The target was the FAD assembly factor SdhE from a Rhodospirillaceae bacterium.

Target sequence: MSIDQAMDKRRRRLLFRCWHRGTKEVDILLGGFADAHVETMDDSELDKLEQLLEQNDIDLYNWITAKFPWPANIENEITAALSAFCAKGKHR

Starting nanobody, numbered sequentially along the chain: EVQLVESGGGQVETGGSLRLSCQASGSVSRLLVYAWFRQRPGKEREFVATIAVSGGLTTYGSSVKGRFTISRDNAKSTVYLQMNSLKPEDTAVYYCYAHLRGSISWGQGTQVTVSS

In silico complex, binder last:
Amino acid sequence: MSIDQAMDKRRRRLLFRCWHRGTKEVDILLGGFADAHVETMDDSELDKLEQLLEQNDIDLYNWITAKFPWPANIENEITAALSAFCAKGKHR
Amino acid sequence: EVQLVESGGGQVETGGSLRLSCQASGSVSRLLVYAWFRQRPGKEREFVATIAVSGGLTTYGSSVKGRFTISRDNAKSTVYLQMNSLKPEDTAVYYCYAHLRGSISWGQGTQVTVSS
């Protein structure tokens, strides 16, 4: 199962991008999520993650931490899972 | 809008098992993910597990990975949490969570008590 030590170039690039945004809080949130999932995501899920990484760090932080709602054109099952993974259980 | 109703909580001895259920009603076609959270006595509410409504994505908190299994039945708009090998530190109010396009909903919570 996890005996495949080589991840393909796409997945390795995504992991690097998630951990190296340049904003410590965003790096931790995205990197932790990517560590848990990127190896097993299907192509559609990887597409959605790649699209999400095109957003700037301030917007990502504000959406992930629920300071603002996710925009409708961005919101999908990946952003929803990320929000849940990072949430502290606040009622909103 | 979605309403969430949890069930299956209760008291169990250490090493025992419980299965939580949460049924969603209302605008269920907009659901993206289900999740479970818990609030242990004196602690902040913490993440337990998520499952995407479509696809195979599941995520577990480190303290429950390997012991808890999240699953769903989309035809019933229901998410489950199978909790095995329960420990006293799993004692908490467990909350169902749904992320819909445009909103988030929380259940009222169900108490799980694990006695030594």

All structures and changes in binding described here were predicted by computation, not measured.

The predicted outcome of L32I, V33T and L57S for engagement of the target was a large loss. In the starting binder, Leu32 and Val33 of CDR1 together covered the target's Glu75, Asn76, Glu77, Ala80 and Ala81, while Leu57 of CDR2 lay against its His37. The mutant could not be placed reliably on the target. Two substitutions traded nonpolar surface for a hydroxyl, which may have weakened the packing.

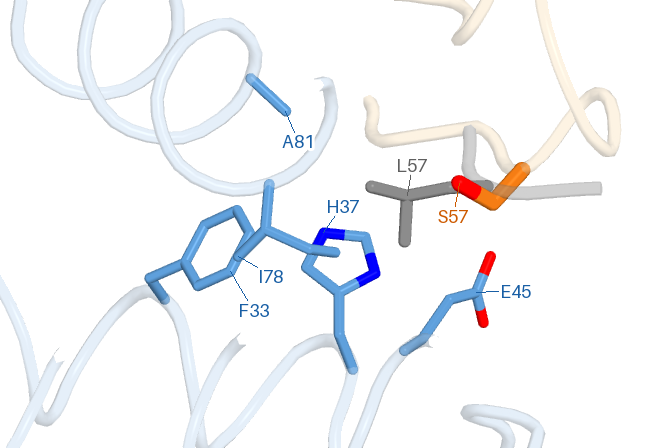
L57S, with the mutant laid onto the earlier pose near target His37, Ile78 and Ala81; the old side chain is gray, the new one orange and target residues blue. Throughout, dashed lines are the polar contacts of just the one model drawn; the description keeps to bonds found in a majority of the models.

With L32Q, V33E and A52N, the binder was predicted to bind much less strongly, and again no dependable pose emerged. All three substitutions put polar groups where aliphatic side chains had met the target. The binder's Val33 and Ala52 had both touched target Glu77, so a glutamate at 33 may also have been repelled.

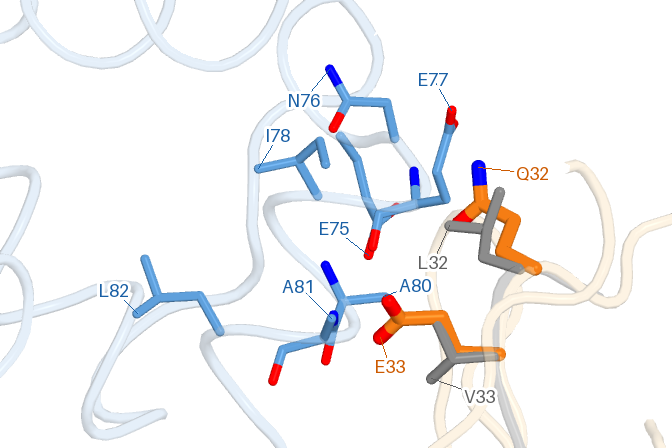
V33E and L32Q, laid onto the earlier pose beside target Glu75, Glu77, Ala80 and Ala81.

The modelled interaction of the V33F mutant lost a great deal of strength against the best design so far. This substitution alone left the binding mode uncertain. The binder's Val33 had sat against the target helix at Glu77, Ala80 and Ala81, where there was probably too little room for an aromatic ring.

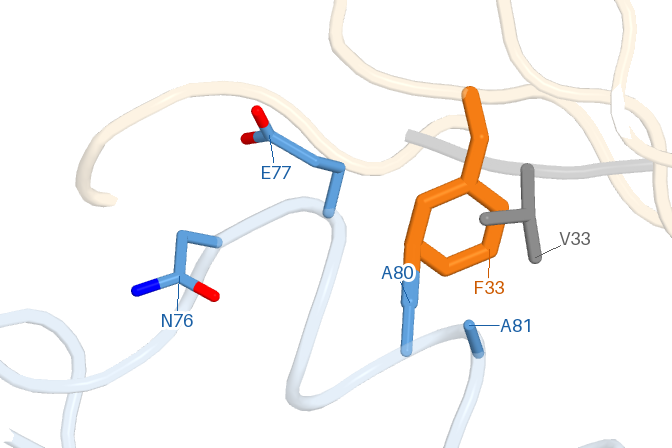
V33F beside target Asn76, Glu77, Ala80 and Ala81.

With G56S and T58R in CDR2, the binder likely ranked far above the best design so far, and both substitutions were carried forward. The new Ser56 hydrogen-bonded to target Glu45, which glycine had only grazed. Arg58 found no lasting partner, where threonine had brushed target His37. The binder's Leu57 spread onto target Glu77 and Ile78, while its Arg45 lost a hydrogen bond to the backbone of target Gly89. Better seating of CDR2 may explain the gain, and an added positive charge could suit this acidic region.

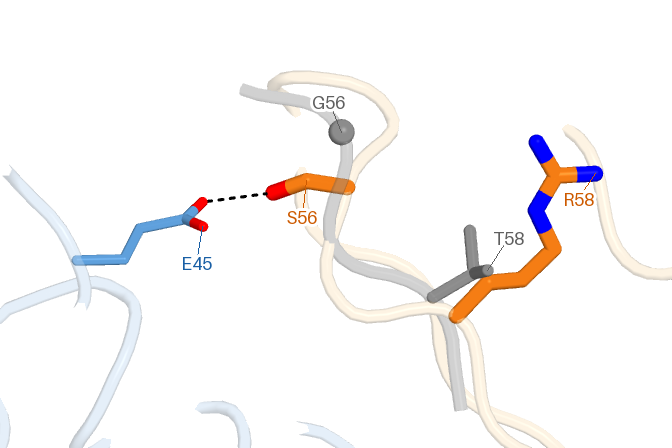
G56S and T58R, with target Glu45.

Predicted binding strength for the T50H, L100I and R101G mutant seemed far lower than for the best design so far. In CDR2, His50 gained a hydrogen bond to target His37 and contact with Ala81, but the binder's Leu57 left target Ile78. In CDR3, position 100 remained marginal, and Gly101 lacked the hydrogen bond that arginine had made to the backbone of target Glu75. Either crowding at 50 or the loss of that anchor could have been responsible.

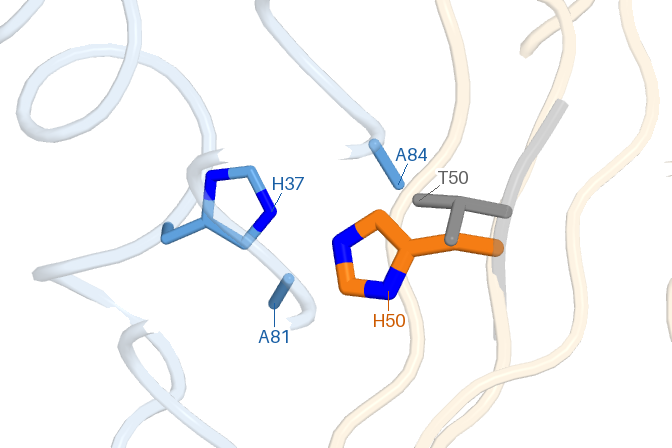
T50H near target His37, Ala81 and Ala84.

The computed outcome of S54R, S56G and R58I was a loss. The binder's position 54 stayed clear of the target, Gly56 gave up the hydrogen bond to target Glu45, and Ile58 only skimmed target His37. The binder's Leu57 also withdrew from target Met41, Glu77 and Ile78, suggesting that the loop as a whole fitted less closely.

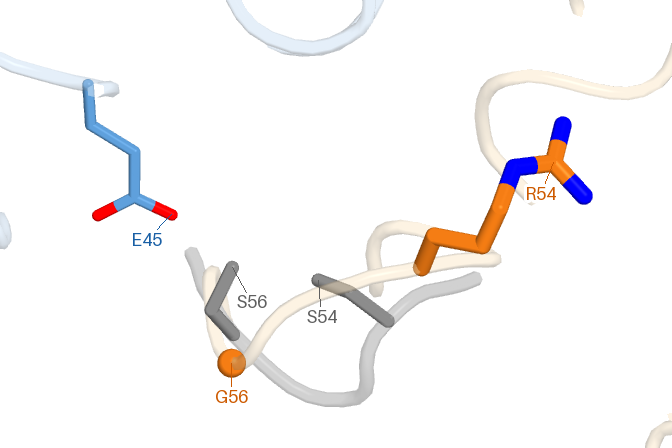
S56G and S54R, with target Glu45.

Given T59Y, the binder was expected to bind more strongly, and this mutant became the best design so far. Thr59 in CDR2 had touched and hydrogen-bonded to target His37. Tyrosine gave up the bond but lay across target Ala36, His37 and Phe85. Broader contact with this partly aromatic patch apparently outweighed the polar interaction.

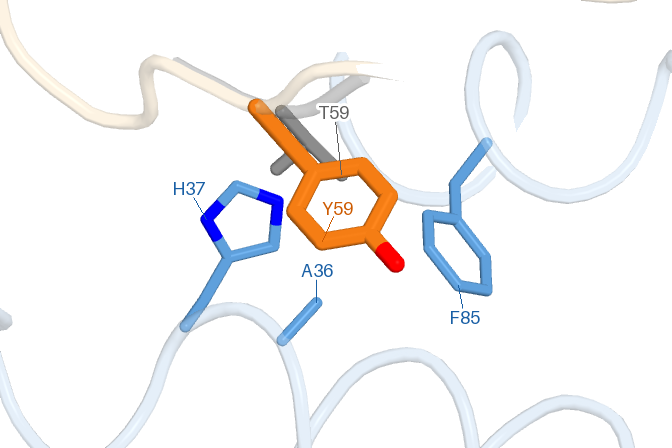
T59Y beside target Ala36, His37 and Phe85.

The predicted interaction of the Y34W and H99S mutant was much weaker than that of the best design so far. Neither tyrosine nor tryptophan at the binder's position 34 held on to the target. Ser99 in CDR3 lost the histidine's hydrogen bond to target Glu75 and most of its contact with Ala80. The binder's Ser56 gained a backbone hydrogen bond to target Glu45, but Leu57 left target Met41 and Glu77. The bulkier tryptophan may have disturbed the loops from within, though the two effects could not be separated.

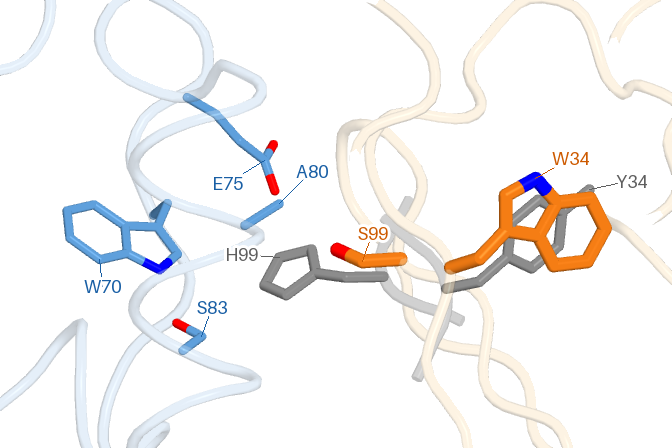
H99S and Y34W, with target Trp70, Glu75, Ala80 and Ser83.

With S54R, Y59T and I104V, the binder likely ranked below the best design so far. Its Arg54 only brushed target Glu77, and position 104 remained away from the interface. Thr59 recovered the hydrogen bond to target His37 but lost Ala36. The binder's Leu57 shed contacts with target Met41, Glu77 and Ile78, although the CDR2 backbone gained hydrogen bonds to Glu45. The result agreed with the earlier preference for tyrosine over threonine.

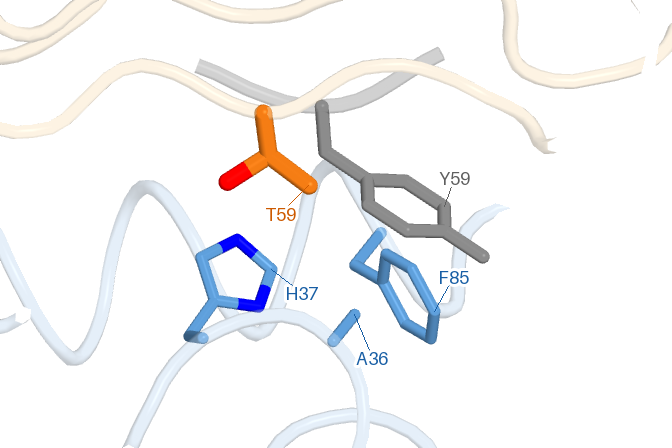
Y59T beside target Ala36, His37 and Phe85.

Modelled binding for the L57M, Y97F and G102Q mutant seemed far weaker than for the best design so far. The binder's Met57 kept most of the leucine's partners, exchanging target Glu77 for Phe33, and Phe97 still rested on target Ala84. Gln102 kept the backbone hydrogen bond to target Glu75 and added bonds to that residue and to the Trp70 backbone, while the binder's His99 lost its own bond to Glu75. These contacts did not readily explain so large a drop.

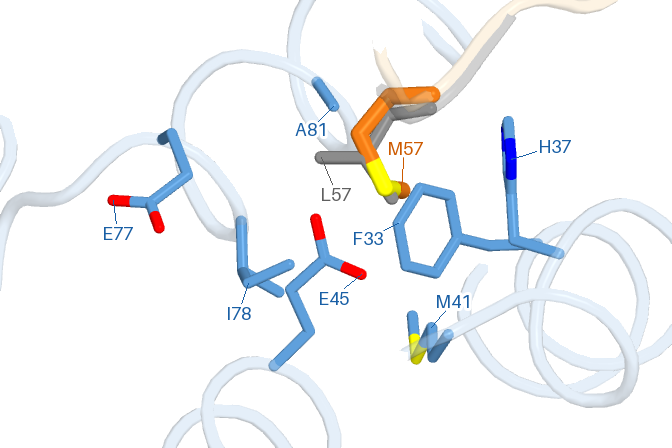
L57M among target Phe33, His37, Met41, Ile78 and Ala81.

For L32P, L57T and Y59M, the predicted outcome was a large loss, with no trustworthy placement of the binder. Its Leu32 had covered target Glu75, Asn76, Glu77 and Ala80, and Leu57 had nestled among target His37, Met41, Glu77, Ile78 and Ala81. Proline could have distorted CDR1, threonine was probably too short and polar to replace Leu57, and methionine removed the ring at 59.

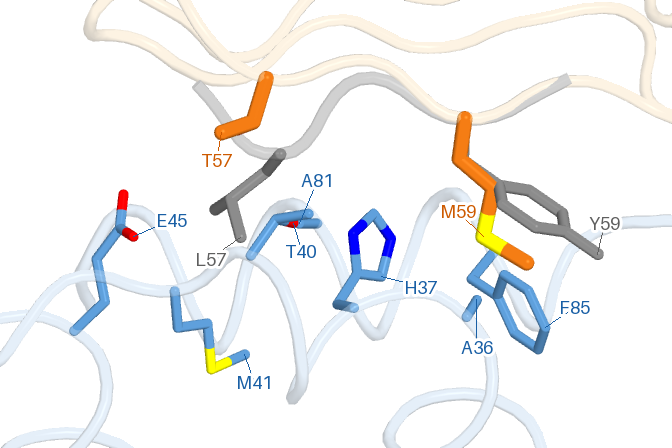
L57T and Y59M, laid onto the earlier pose near target His37, Met41, Ala81 and Phe85.

Carrying L32K, L57R and Y59T, the binder was predicted to bind far less strongly, and its pose was again unresolved. Both leucines became positively charged, and the tyrosine that had covered target Ala36, His37 and Phe85 was removed. Despite the nearby target glutamates, burying a charge in the largely hydrophobic site of Leu57 was probably costly.

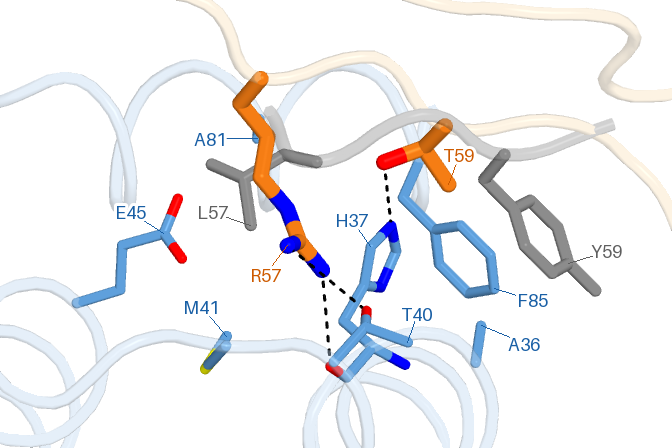
L57R and Y59T near target His37, Met41, Glu45 and Phe85.

The computed interaction of the A35S, T50S and Y59G mutant gained strength over the best design so far, and all three substitutions were kept. The binder's Ser35 and Ser50 touched target Ala84 as lightly as their predecessors had, with Ser50 also nearing His37, and Gly59 gave up nearly all the tyrosine's contact. Elsewhere, the binder's Val33 and Ala52 took over target Glu77 from Leu32 and Leu57, and the Ser56 side chain switched from target Glu45 to Asp42. Smaller residues at 50 and 59 may have let the binder settle differently against the helices.

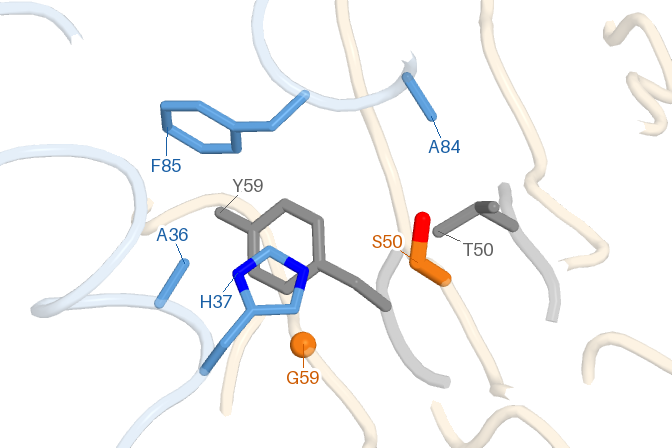
Y59G and T50S, with target Ala36, His37, Ala84 and Phe85.

With L31I, S35A and G59T, the binder likely ranked below the best design so far. Its position 31 stayed off the target, and position 35 remained at the edge of target Ala84. Thr59 hydrogen-bonded to target His37 and touched Phe85, but the binder's Val33 left target Glu77, and Ser56 turned from target Asp42 back to Glu45. Part of the preceding rearrangement had thus been undone.

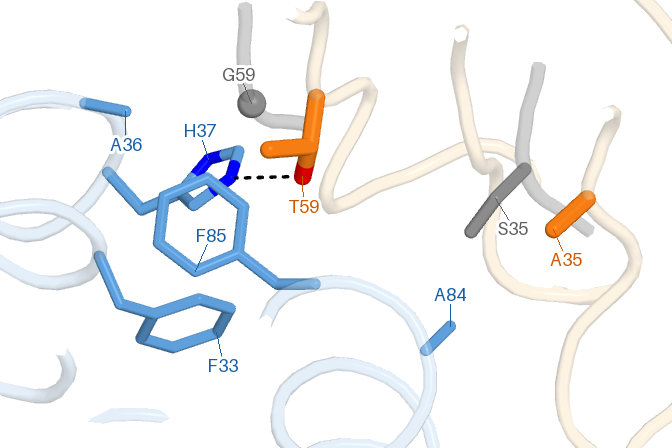
G59T and S35A, with target Ala36, His37, Ala84 and Phe85.

Predicted binding strength for G59T alone seemed far lower than for the best design so far. Threonine again bonded to target His37 and touched Phe85, while the binder's Val33 and Ala52 lost target Glu77 and Ser56 lost its bond to Asp42. Having now fared worse than both tyrosine and glycine in single substitutions, threonine appeared to hold CDR2 in a less favorable position despite its hydrogen bond.

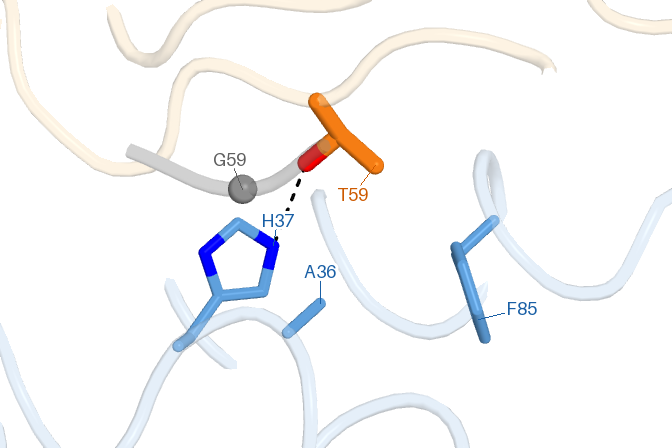
G59T beside target Ala36, His37 and Phe85.

The predicted outcome of S54R, S56G and H99S was an improvement, and this mutant became the best design so far. The binder's Arg54, like serine, only skirted target Glu45. Gly56 lost target Asp42 but kept a backbone hydrogen bond to Glu45, and Ser99 gave up the bond to target Glu75 and most contact with Ala80. In return, the binder's Ser50 bonded to target His37 and Arg101 lay against Glu75. Each substitution had appeared in a losing mutant, so its effect probably depended on the surrounding residues or had been masked by other changes.

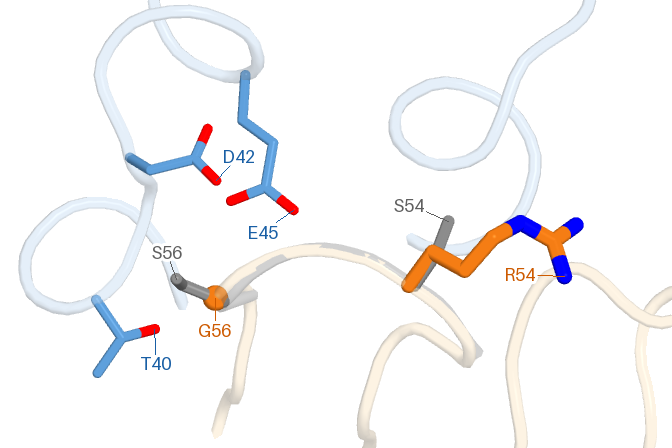
S56G and S54R, with target Thr40, Asp42 and Glu45.

With G56S, R58T and G59T, the binder was expected to bind much less strongly. Its position 56 kept the backbone bond to target Glu45. Arg58 had by now been lying against target Thr40 and bonding to it through the backbone, and Thr58 did neither. Thr59 bonded to target His37, while the binder's Ser50 and Phe47 lost that residue and Leu57 lost target Met41. Threonine at 59 may have displaced a better arrangement around the histidine.

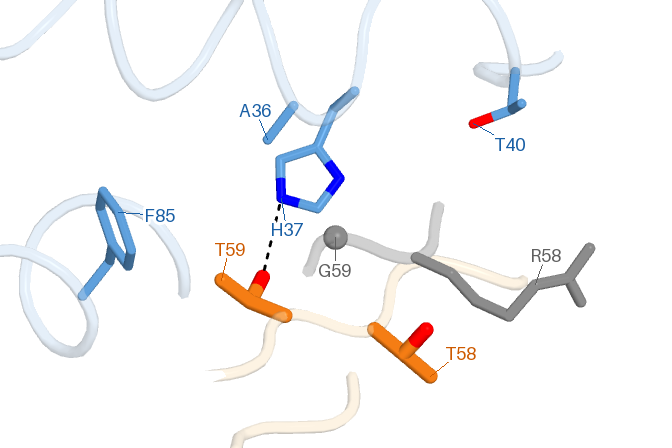
G59T and R58T, with target Ala36, His37, Thr40 and Phe85.

The modelled interaction of the G55R mutant lost strength against the best design so far. Gly55 in CDR2 had only grazed target Asp42 and Glu45. Arginine formed a salt bridge with Asp42 and touched target Glu45 and Glu77, but the binder's Ser50 lost its bond to target His37. The turn may have needed glycine's flexibility more than it gained from a charge pair.

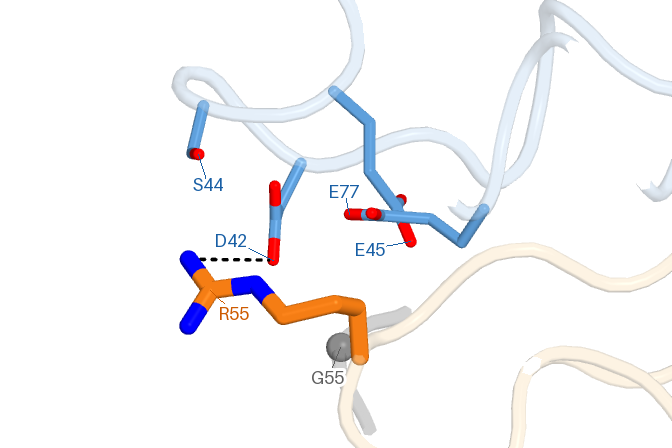
G55R among target Asp42, Ser44, Glu45 and Glu77.

With S50Y, R54K and Y97H, the binder likely ranked far below the best design so far. Its Tyr50 still bonded to target His37 and added contact with Ala81, Ala84 and Phe85, while Lys54 reached target Glu77 and His97 let go of Ala84. The pose shifted, taking the binder's Phe47 off target His37 and Phe85, and its Val33 off Glu77. As with histidine earlier, a ring at 50 may have wedged the surfaces apart.

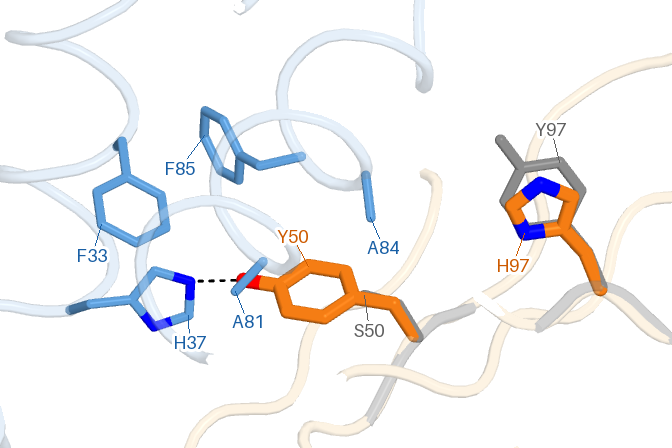
S50Y and Y97H, with the old binder laid onto the new pose near target His37, Ala81, Ala84 and Phe85.

The best design overall came from the S54R, S56G and H99S mutant. It differed from the start by A35S, T50S, S54R, T58R, T59G and H99S, and was predicted to bind far better, with a confidently modelled interface.

Final sequence: EVQLVESGGGQVETGGSLRLSCQASGSVSRLLVYSWFRQRPGKEREFVASIAVRGGLRGYGSSVKGRFTISRDNAKSTVYLQMNSLKPEDTAVYYCYASLRGSISWGQGTQVTVSS

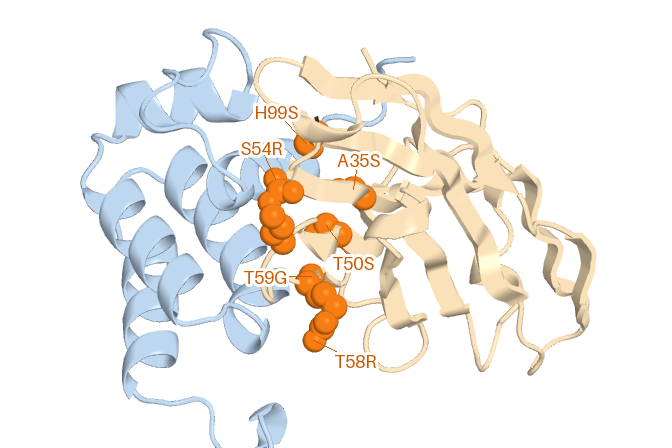
The final complex, with the target pale blue, the binder pale orange and side chains that differ from the start as orange spheres.

The predictions favored aliphatic side chains against the target's helices: Leu32 on target Ala80, Val33 on Glu77, Ala80 and Ala81, and Leu57 among His37, Met41 and Ala81. Every mutant that replaced one of these fared worse, although only Val33 was tested alone. The binder's Phe47 covered target His37 and Phe85, and its Tyr97 covered Ala84.

In CDR2, the predictions favored small residues, with Ser50 bonding to target His37, Ala52 against Glu77, and glycine at 55 and 59. Arg58 lay against target Thr40 and was present from the first gain onward. Backbone hydrogen bonds tied binder positions 56 and 57 to target Glu45, 58 to Thr40 and 60 to Ala36. In CDR3, Arg101 and Gly102 held target Glu75, while the framework's Glu44 and Lys65 formed salt bridges with target Lys90 and Glu39.

The predictions argued against a bulky ring at binder position 33, threonine at 59 and arginine at 55, and less directly against rings at 50 and polar or charged residues at 32, 33 and 57. They favored preserving the fit of the whole binding face over adding a local hydrogen bond or salt bridge.